Student: How can a helical minibinder grip a site made mostly of β-strands, where aromatic rings, charged side chains and backbone groups lie side by side? The target is an (S)-ureidoglycine aminohydrolase cupin domain-containing protein.

Target sequence: MGGEEIQVNRAPSAGEIERMTQWPTWGCAASEFEWTYSGAETCYIVEGEVTVTPDDGREAVTVGKGDMVVFPDGMSCTWKVKRAIKKHYRFS

Starting binder: QLAFDPYVKSERQFERMKRYLRENLGEHTARMLVSAASSARRLARVIEIFKVQYGAEFEAFLKDLAAD

Modelled complex:
């Protein structure tokens, strides 16, 4: 594997949610695009659904409303936004 | 190395777009652009996503950028 796995928490704590909902938001309509992480990204999904498939055989994940997910530094991937997504995010 | 794109043909235009996105549309959008910089296909794709997402304001920026 080329790096860490995508980490999903489907029931983040109330404290985690309070912190994450203070972060900036981003979203987009249903679409498909590729990108590469320069720095890890932590996301809290508040609307929609996306499948993120790493290019190198690491396990893909599908995340939606209520999920916390961490995308590792250096991962190249394809985002397939199935339903228009809105998320809070922080890069590290 | 910048990839060829109808709107971004120079390092100056790329830096203008990156700055515009970061200042007006947020860090996440700016990072999507940076990730696509070396692939014409990826760059075209993210610009199309931005057109859909951000509408006429972004399209006006692209027109101004292309005229430069």
């Amino acid at each position: 594997m080329g790096g860490e796995e995508i980490q999903v928490n489907r029931a983040p704590s109330a404290g985690e949610i309070e912190r994450m909902t203070q972060w900036p938001t981003w979203g987009c309509a249903a679409s498909e695009f590729e990108w590469t992480y320069s720095g890890a990204e932590t996301c809290y999904i508040v609307e929609g659904e996306v499948t993120v498939t790493p290019d190198d055989g690491r396990e893909a994940v599908t995340v939606g409303k209520g999920d916390m997910v961490v995308f590792p530094d250096g991962m190249s991937c394809t985002w397939k936004v199935k339903r228009a997504i809105k998320k809070h995010y922080r890069f590290s | 190395q910048l990839a060829f794109d109808p709107y971004v043909k120079s390092e100056r235009q790329f830096e203008r777009m990156k700055r515009y996105l970061r200042e007006n549309l947020g860090e996440h959008t700016a990072r999507m652009l940076v990730s696509a910089a070396s692939s014409a296909r990826r760059l075209a794709r993210v610009i199309e996503i931005f057109k859909v997402q951000y509408g006429a304001e972004f399209e006006a920026f692209l027109k101004d950028l292309a005229a430069d």

Tutor: It has to cover nonpolar surface while finding partners for any polar groups it takes out of water. This binder faces the site with helices 2 and 3. All structures and outcomes here are computed predictions, not laboratory measurements.

Student: Binder M32 lies against target W26, F33 and W35, and binder I49 against target S31 and F33. What does M32Q+I49M do?

Tutor: It ranks far lower, with no reliable placement on the target. A polar amide probably suits that aromatic patch less than methionine does, though either mutation could be responsible.

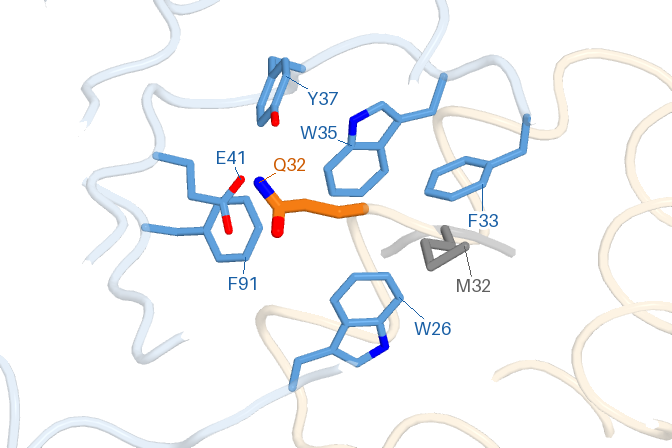
M32Q overlaid on the earlier pose near target W26, F33 and W35, with the old side chain gray, the new one orange and target residues blue. These views use one predicted model apiece and draw its polar contacts as dashes; the text follows the consensus of the predictions, so the two can differ.

Student: Binder Q53 hydrogen-bonds to the backbone of target G27 and touches C28. How about Q53K?

Tutor: Predicted binding is greatly reduced. Lysine keeps the hydrogen bond but loses the C28 contact, and its positive charge may be unwelcome here.

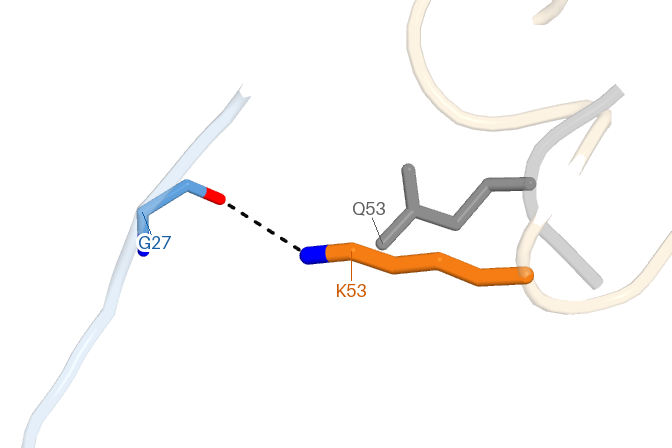
Q53K beside target G27, with the old binder overlaid on the new pose.

Student: And R42Q? Binder R42 rests against target E34 and forms a salt bridge with it.

Tutor: The modelled interface deteriorates sharply, and the binder's position becomes uncertain. Neutral glutamine cannot form that salt bridge, which likely explains the drop.

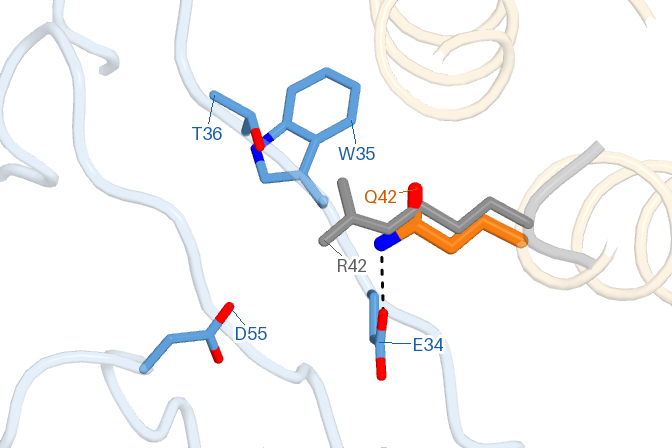
R42Q near target E34, T36 and D55.

Student: Binder T29 grazes target W26, while binder R45 hydrogen-bonds to the backbone of target E32 and leans on F33. What happens with T29F+R45V?

Tutor: This variant ranks far lower and yields no convincing complex. Valine lacks arginine's reach and side-chain donors, and phenylalanine may crowd W26, but their effects are not separated.

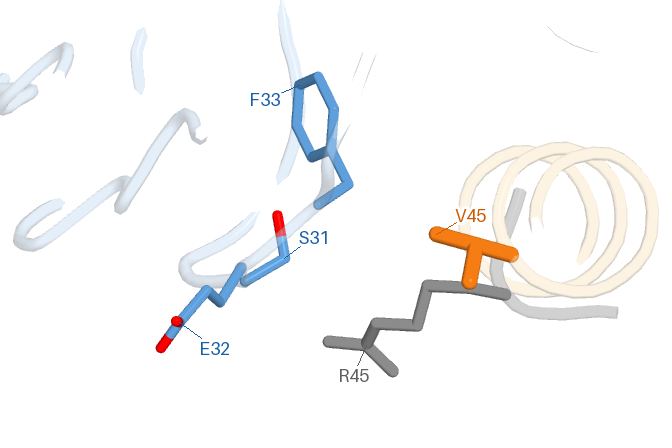
R45V near target S31, E32 and F33.

Student: Binder R41 also forms a salt bridge with target E34. What about R41F?

Tutor: Predicted affinity is much lower, with no dependable pose. The target's acidic E34 appears to favor having both arginines nearby.

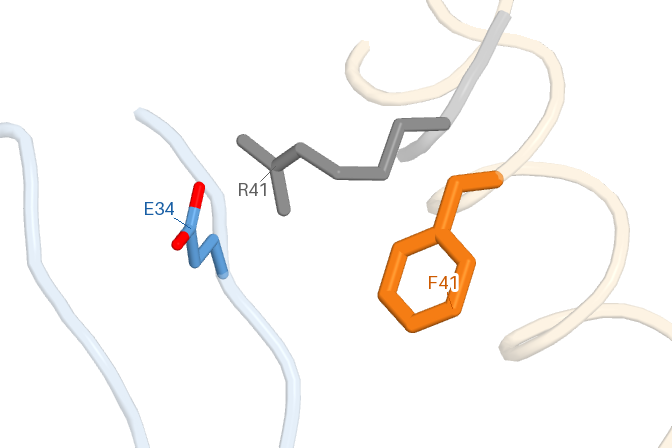
R41F beside target E34.

Student: What if R42Q+R45W replaces the binder arginines that contact target E34, E32 and F33?

Tutor: It ranks far lower, and no clear binding mode emerges. R42Q alone already causes a large drop, so we learn only that tryptophan fails to rescue it.

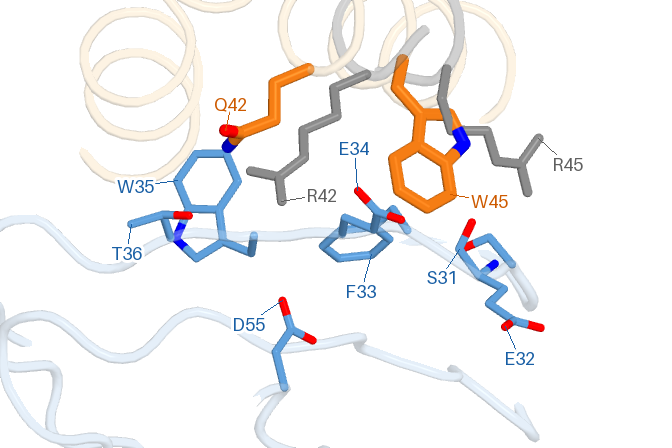
R42Q+R45W near target E32, F33, E34 and D55.

Student: Binder E27 only brushes target Y89. How does E27F fare?

Tutor: Predicted binding is strongly reduced, and the binder cannot be placed with confidence. The faint original contact does not explain this.

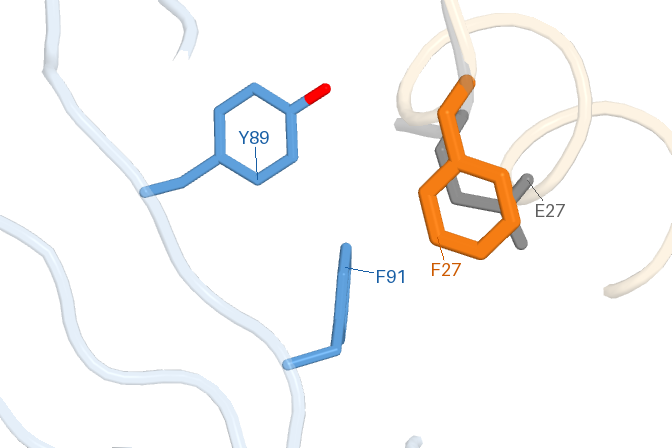
E27F near target Y89 and F91.

Student: Binder D5 sits in a loop with no consistent target contact, and binder T29 just reaches target W26. What does D5N+T29S do?

Tutor: It ranks higher and becomes the working design. S29 hydrogen-bonds to target W26, while binder Q53 gains contact with target G27 and a hydrogen bond to the backbone of target A29. Without threonine's methyl group, the hydroxyl may orient more easily, although D5N could also contribute.

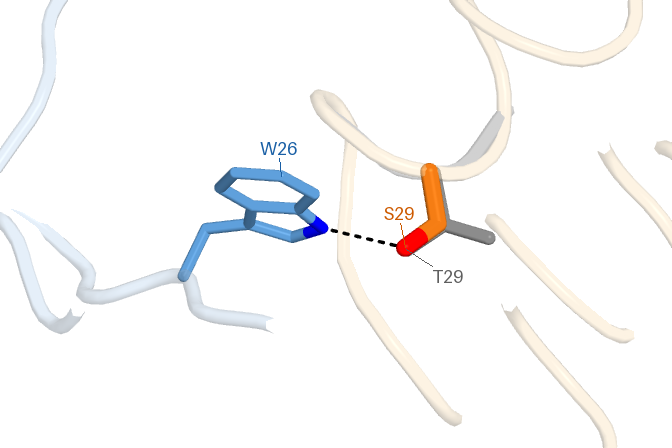
T29S beside target W26.

Student: Binder R31 hydrogen-bonds to the backbone of target S38 and touches F91. What about R31Q?

Tutor: Predicted affinity is lower. Glutamine contacts target W35 and F91 but loses the hydrogen bond, perhaps because it is too short to reach that loop.

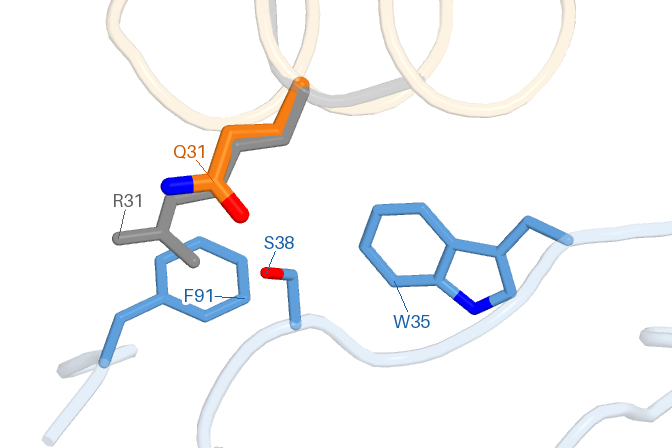
R31Q near target W35, S38 and F91.

Student: And S29T+R31N, changing the binder's hydrogen-bond partners for target W26 and S38?

Tutor: The modelled interface deteriorates greatly. Both bonds disappear, although N31 touches target W35 and F91, and binder S35, I49 and Q53 lose some packing. Giving up both polar contacts plausibly costs more than giving up one.

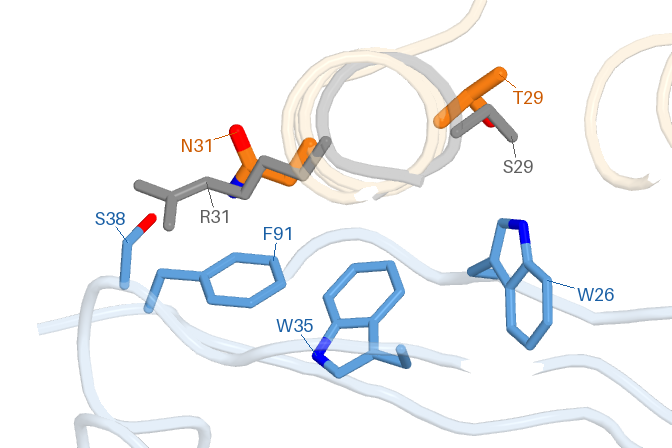
S29T+R31N near target W26, W35, S38 and F91.

Student: Binder R41 pairs with target E34, and binder R45 contacts target E32 and F33. How does R41V+R45E compare?

Tutor: It ranks lower. Neither new residue keeps a steady hold on the target. The lost contacts probably matter, and glutamate may also be repelled by this acidic strand.

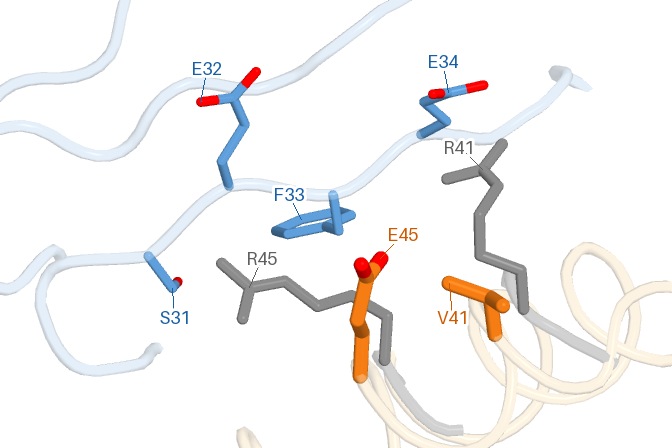
R41V+R45E near target E32, F33 and E34.

Student: Binder H28 nestles among target W26, W35, Y89 and F91, hydrogen-bonding to target E41 and K87. Binder R42 pairs with target E34. What about H28Y+R42Q?

Tutor: Predicted binding is much reduced. Tyrosine keeps the bonds to E41 and K87, but the binder's backbone bonds to target Y89 vanish, as does its bond from S29 to target W26. Q42 touches E34 without a salt bridge. The larger ring may displace helix 2, but R42Q could account for the drop by itself.

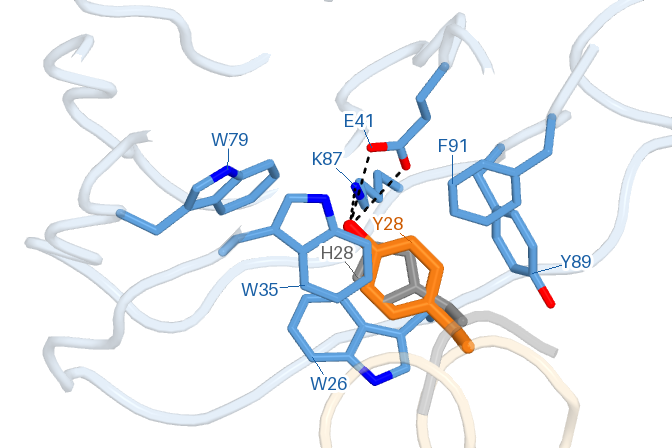
H28Y among target W26, W35, E41, K87, Y89 and F91.

Student: Binder S35 touches target W35 and hydrogen-bonds to the backbone of T36. What happens with S35G?

Tutor: The modelled interface improves, making this the working design. Glycine forms a backbone-to-backbone hydrogen bond with target T36, and binder R42 gains a salt bridge to target D55, though some contacts elsewhere are lost. Removing the side chain probably lets the helix approach the strand more closely.

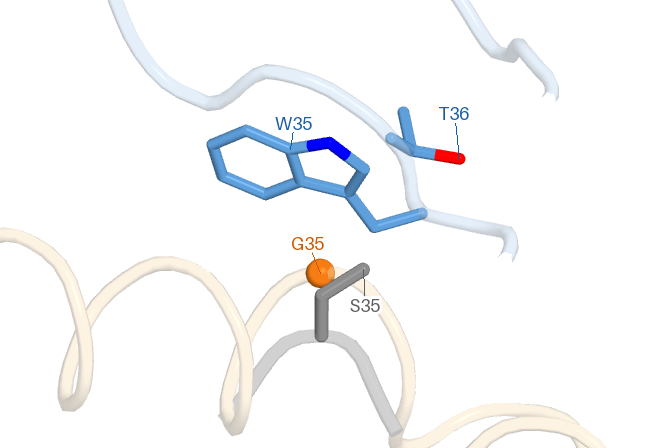
S35G beside target W35 and T36.

Student: Binder A30 has no regular target partner, and binder G35 bonds to target T36. What does A30R+G35S do?

Tutor: Predicted affinity is far lower. R30 finds no partner either, serine regains its earlier contacts, and the salt bridge to target D55 is lost. This fits a preference for glycine, though A30R may add to the penalty.

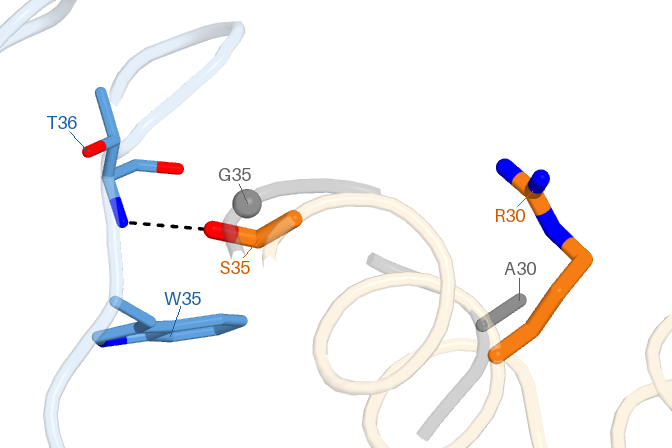
A30R+G35S with target W35 and T36.

Student: How about G35F+I49V, where binder G35 meets target T36 and binder I49 rests on target F33?

Tutor: That variant ranks far lower. F35 contacts target E34, W35 and T36, and V49 contacts target C28 and F33. However, the backbone bond to T36 goes, binder H28 loses target W35, and binder R42 loses target D55. The bulky ring may wedge the surfaces apart, but valine's share is unknown.

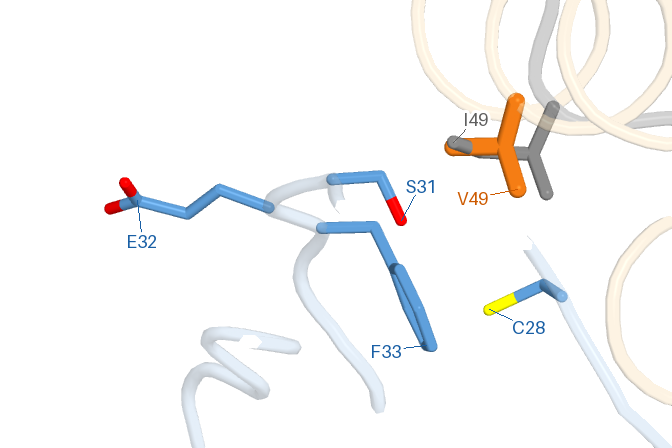
I49V near target C28, S31 and F33.

Student: Binder L25, in helix 1, makes no lasting target contact. Binder Q53 bonds to the backbone of target G27 and touches C28. What about L25Y+Q53E?

Tutor: Predicted binding is improved, and this becomes the working design. E53 still touches C28 but bonds to the backbone of target A29 instead, while binder E27 regains a backbone bond to target Y89. Glutamate can accept a hydrogen bond from a backbone NH, which lysine cannot, so it may fit better here. Y25 has no steady target contact, but could help indirectly.

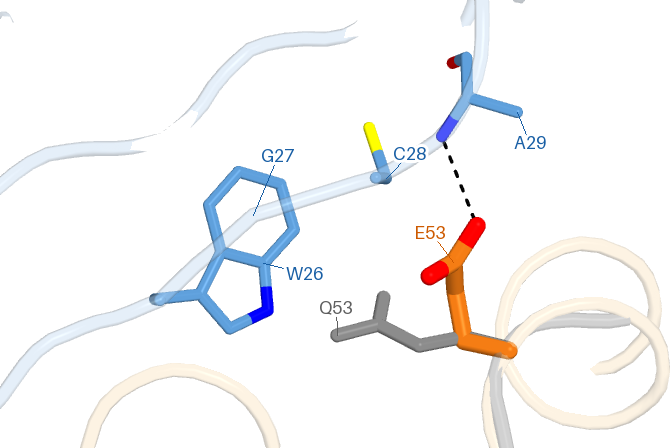
Q53E near target G27, C28 and A29.

Student: Binder R31 still bonds to the backbone of target S38 and touches F91. What does R31Q do in this background?

Tutor: Predicted binding is essentially unchanged, and the working design keeps arginine. Glutamine retains only the F91 contact. Since the same mutation ranks lower in an earlier background, the S38 bond's value seems to depend on context, for reasons the contacts leave unclear.

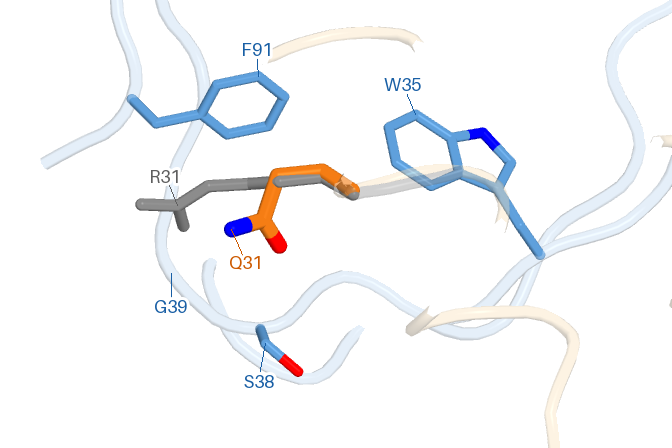
R31Q near target W35, S38, G39 and F91.

Student: Which design is best overall?

Tutor: The one carrying D5N+L25Y+T29S+S35G+Q53E, which ranks far higher than the start and has a confidently predicted interface.

Its sequence: QLAFNPYVKSERQFERMKRYLRENYGEHSARMLVGAASSARRLARVIEIFKVEYGAEFEAFLKDLAAD

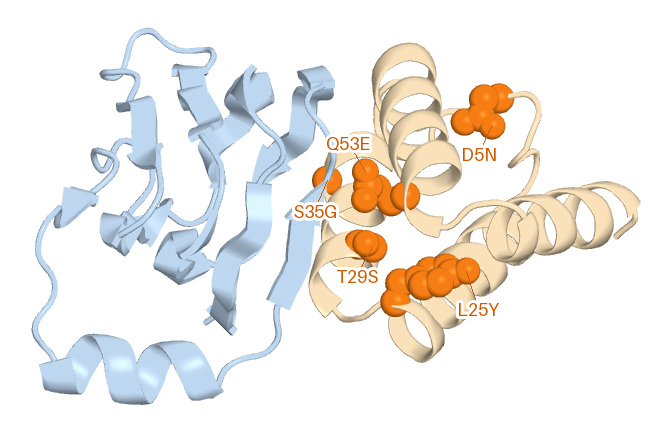
The whole final complex, with the target pale blue, the binder pale orange and side chains that differ from the start as orange spheres.

Student: So what does this target want from a binder?

Tutor: On binder helix 2, the predictions favor H28 and M32 against the target's aromatic patch, with histidine also satisfying target E41 and K87, although neither is mutated alone. They favor a small hydroxyl at 29 for target W26, and glycine at 35 against the backbone of target T36. Binder R31 is useful in some backgrounds.

On helix 3, they favor arginines at 41, 42 and 45 facing the target's acidic strand and D55, nonpolar V46 and I49 over target F33, and a hydrogen-bond acceptor at 53. They argue against removing the positive charge at binder 41 or 42, lysine at 53, phenylalanine at 27 and, less certainly, bulk at 35 or a polar side chain at 32.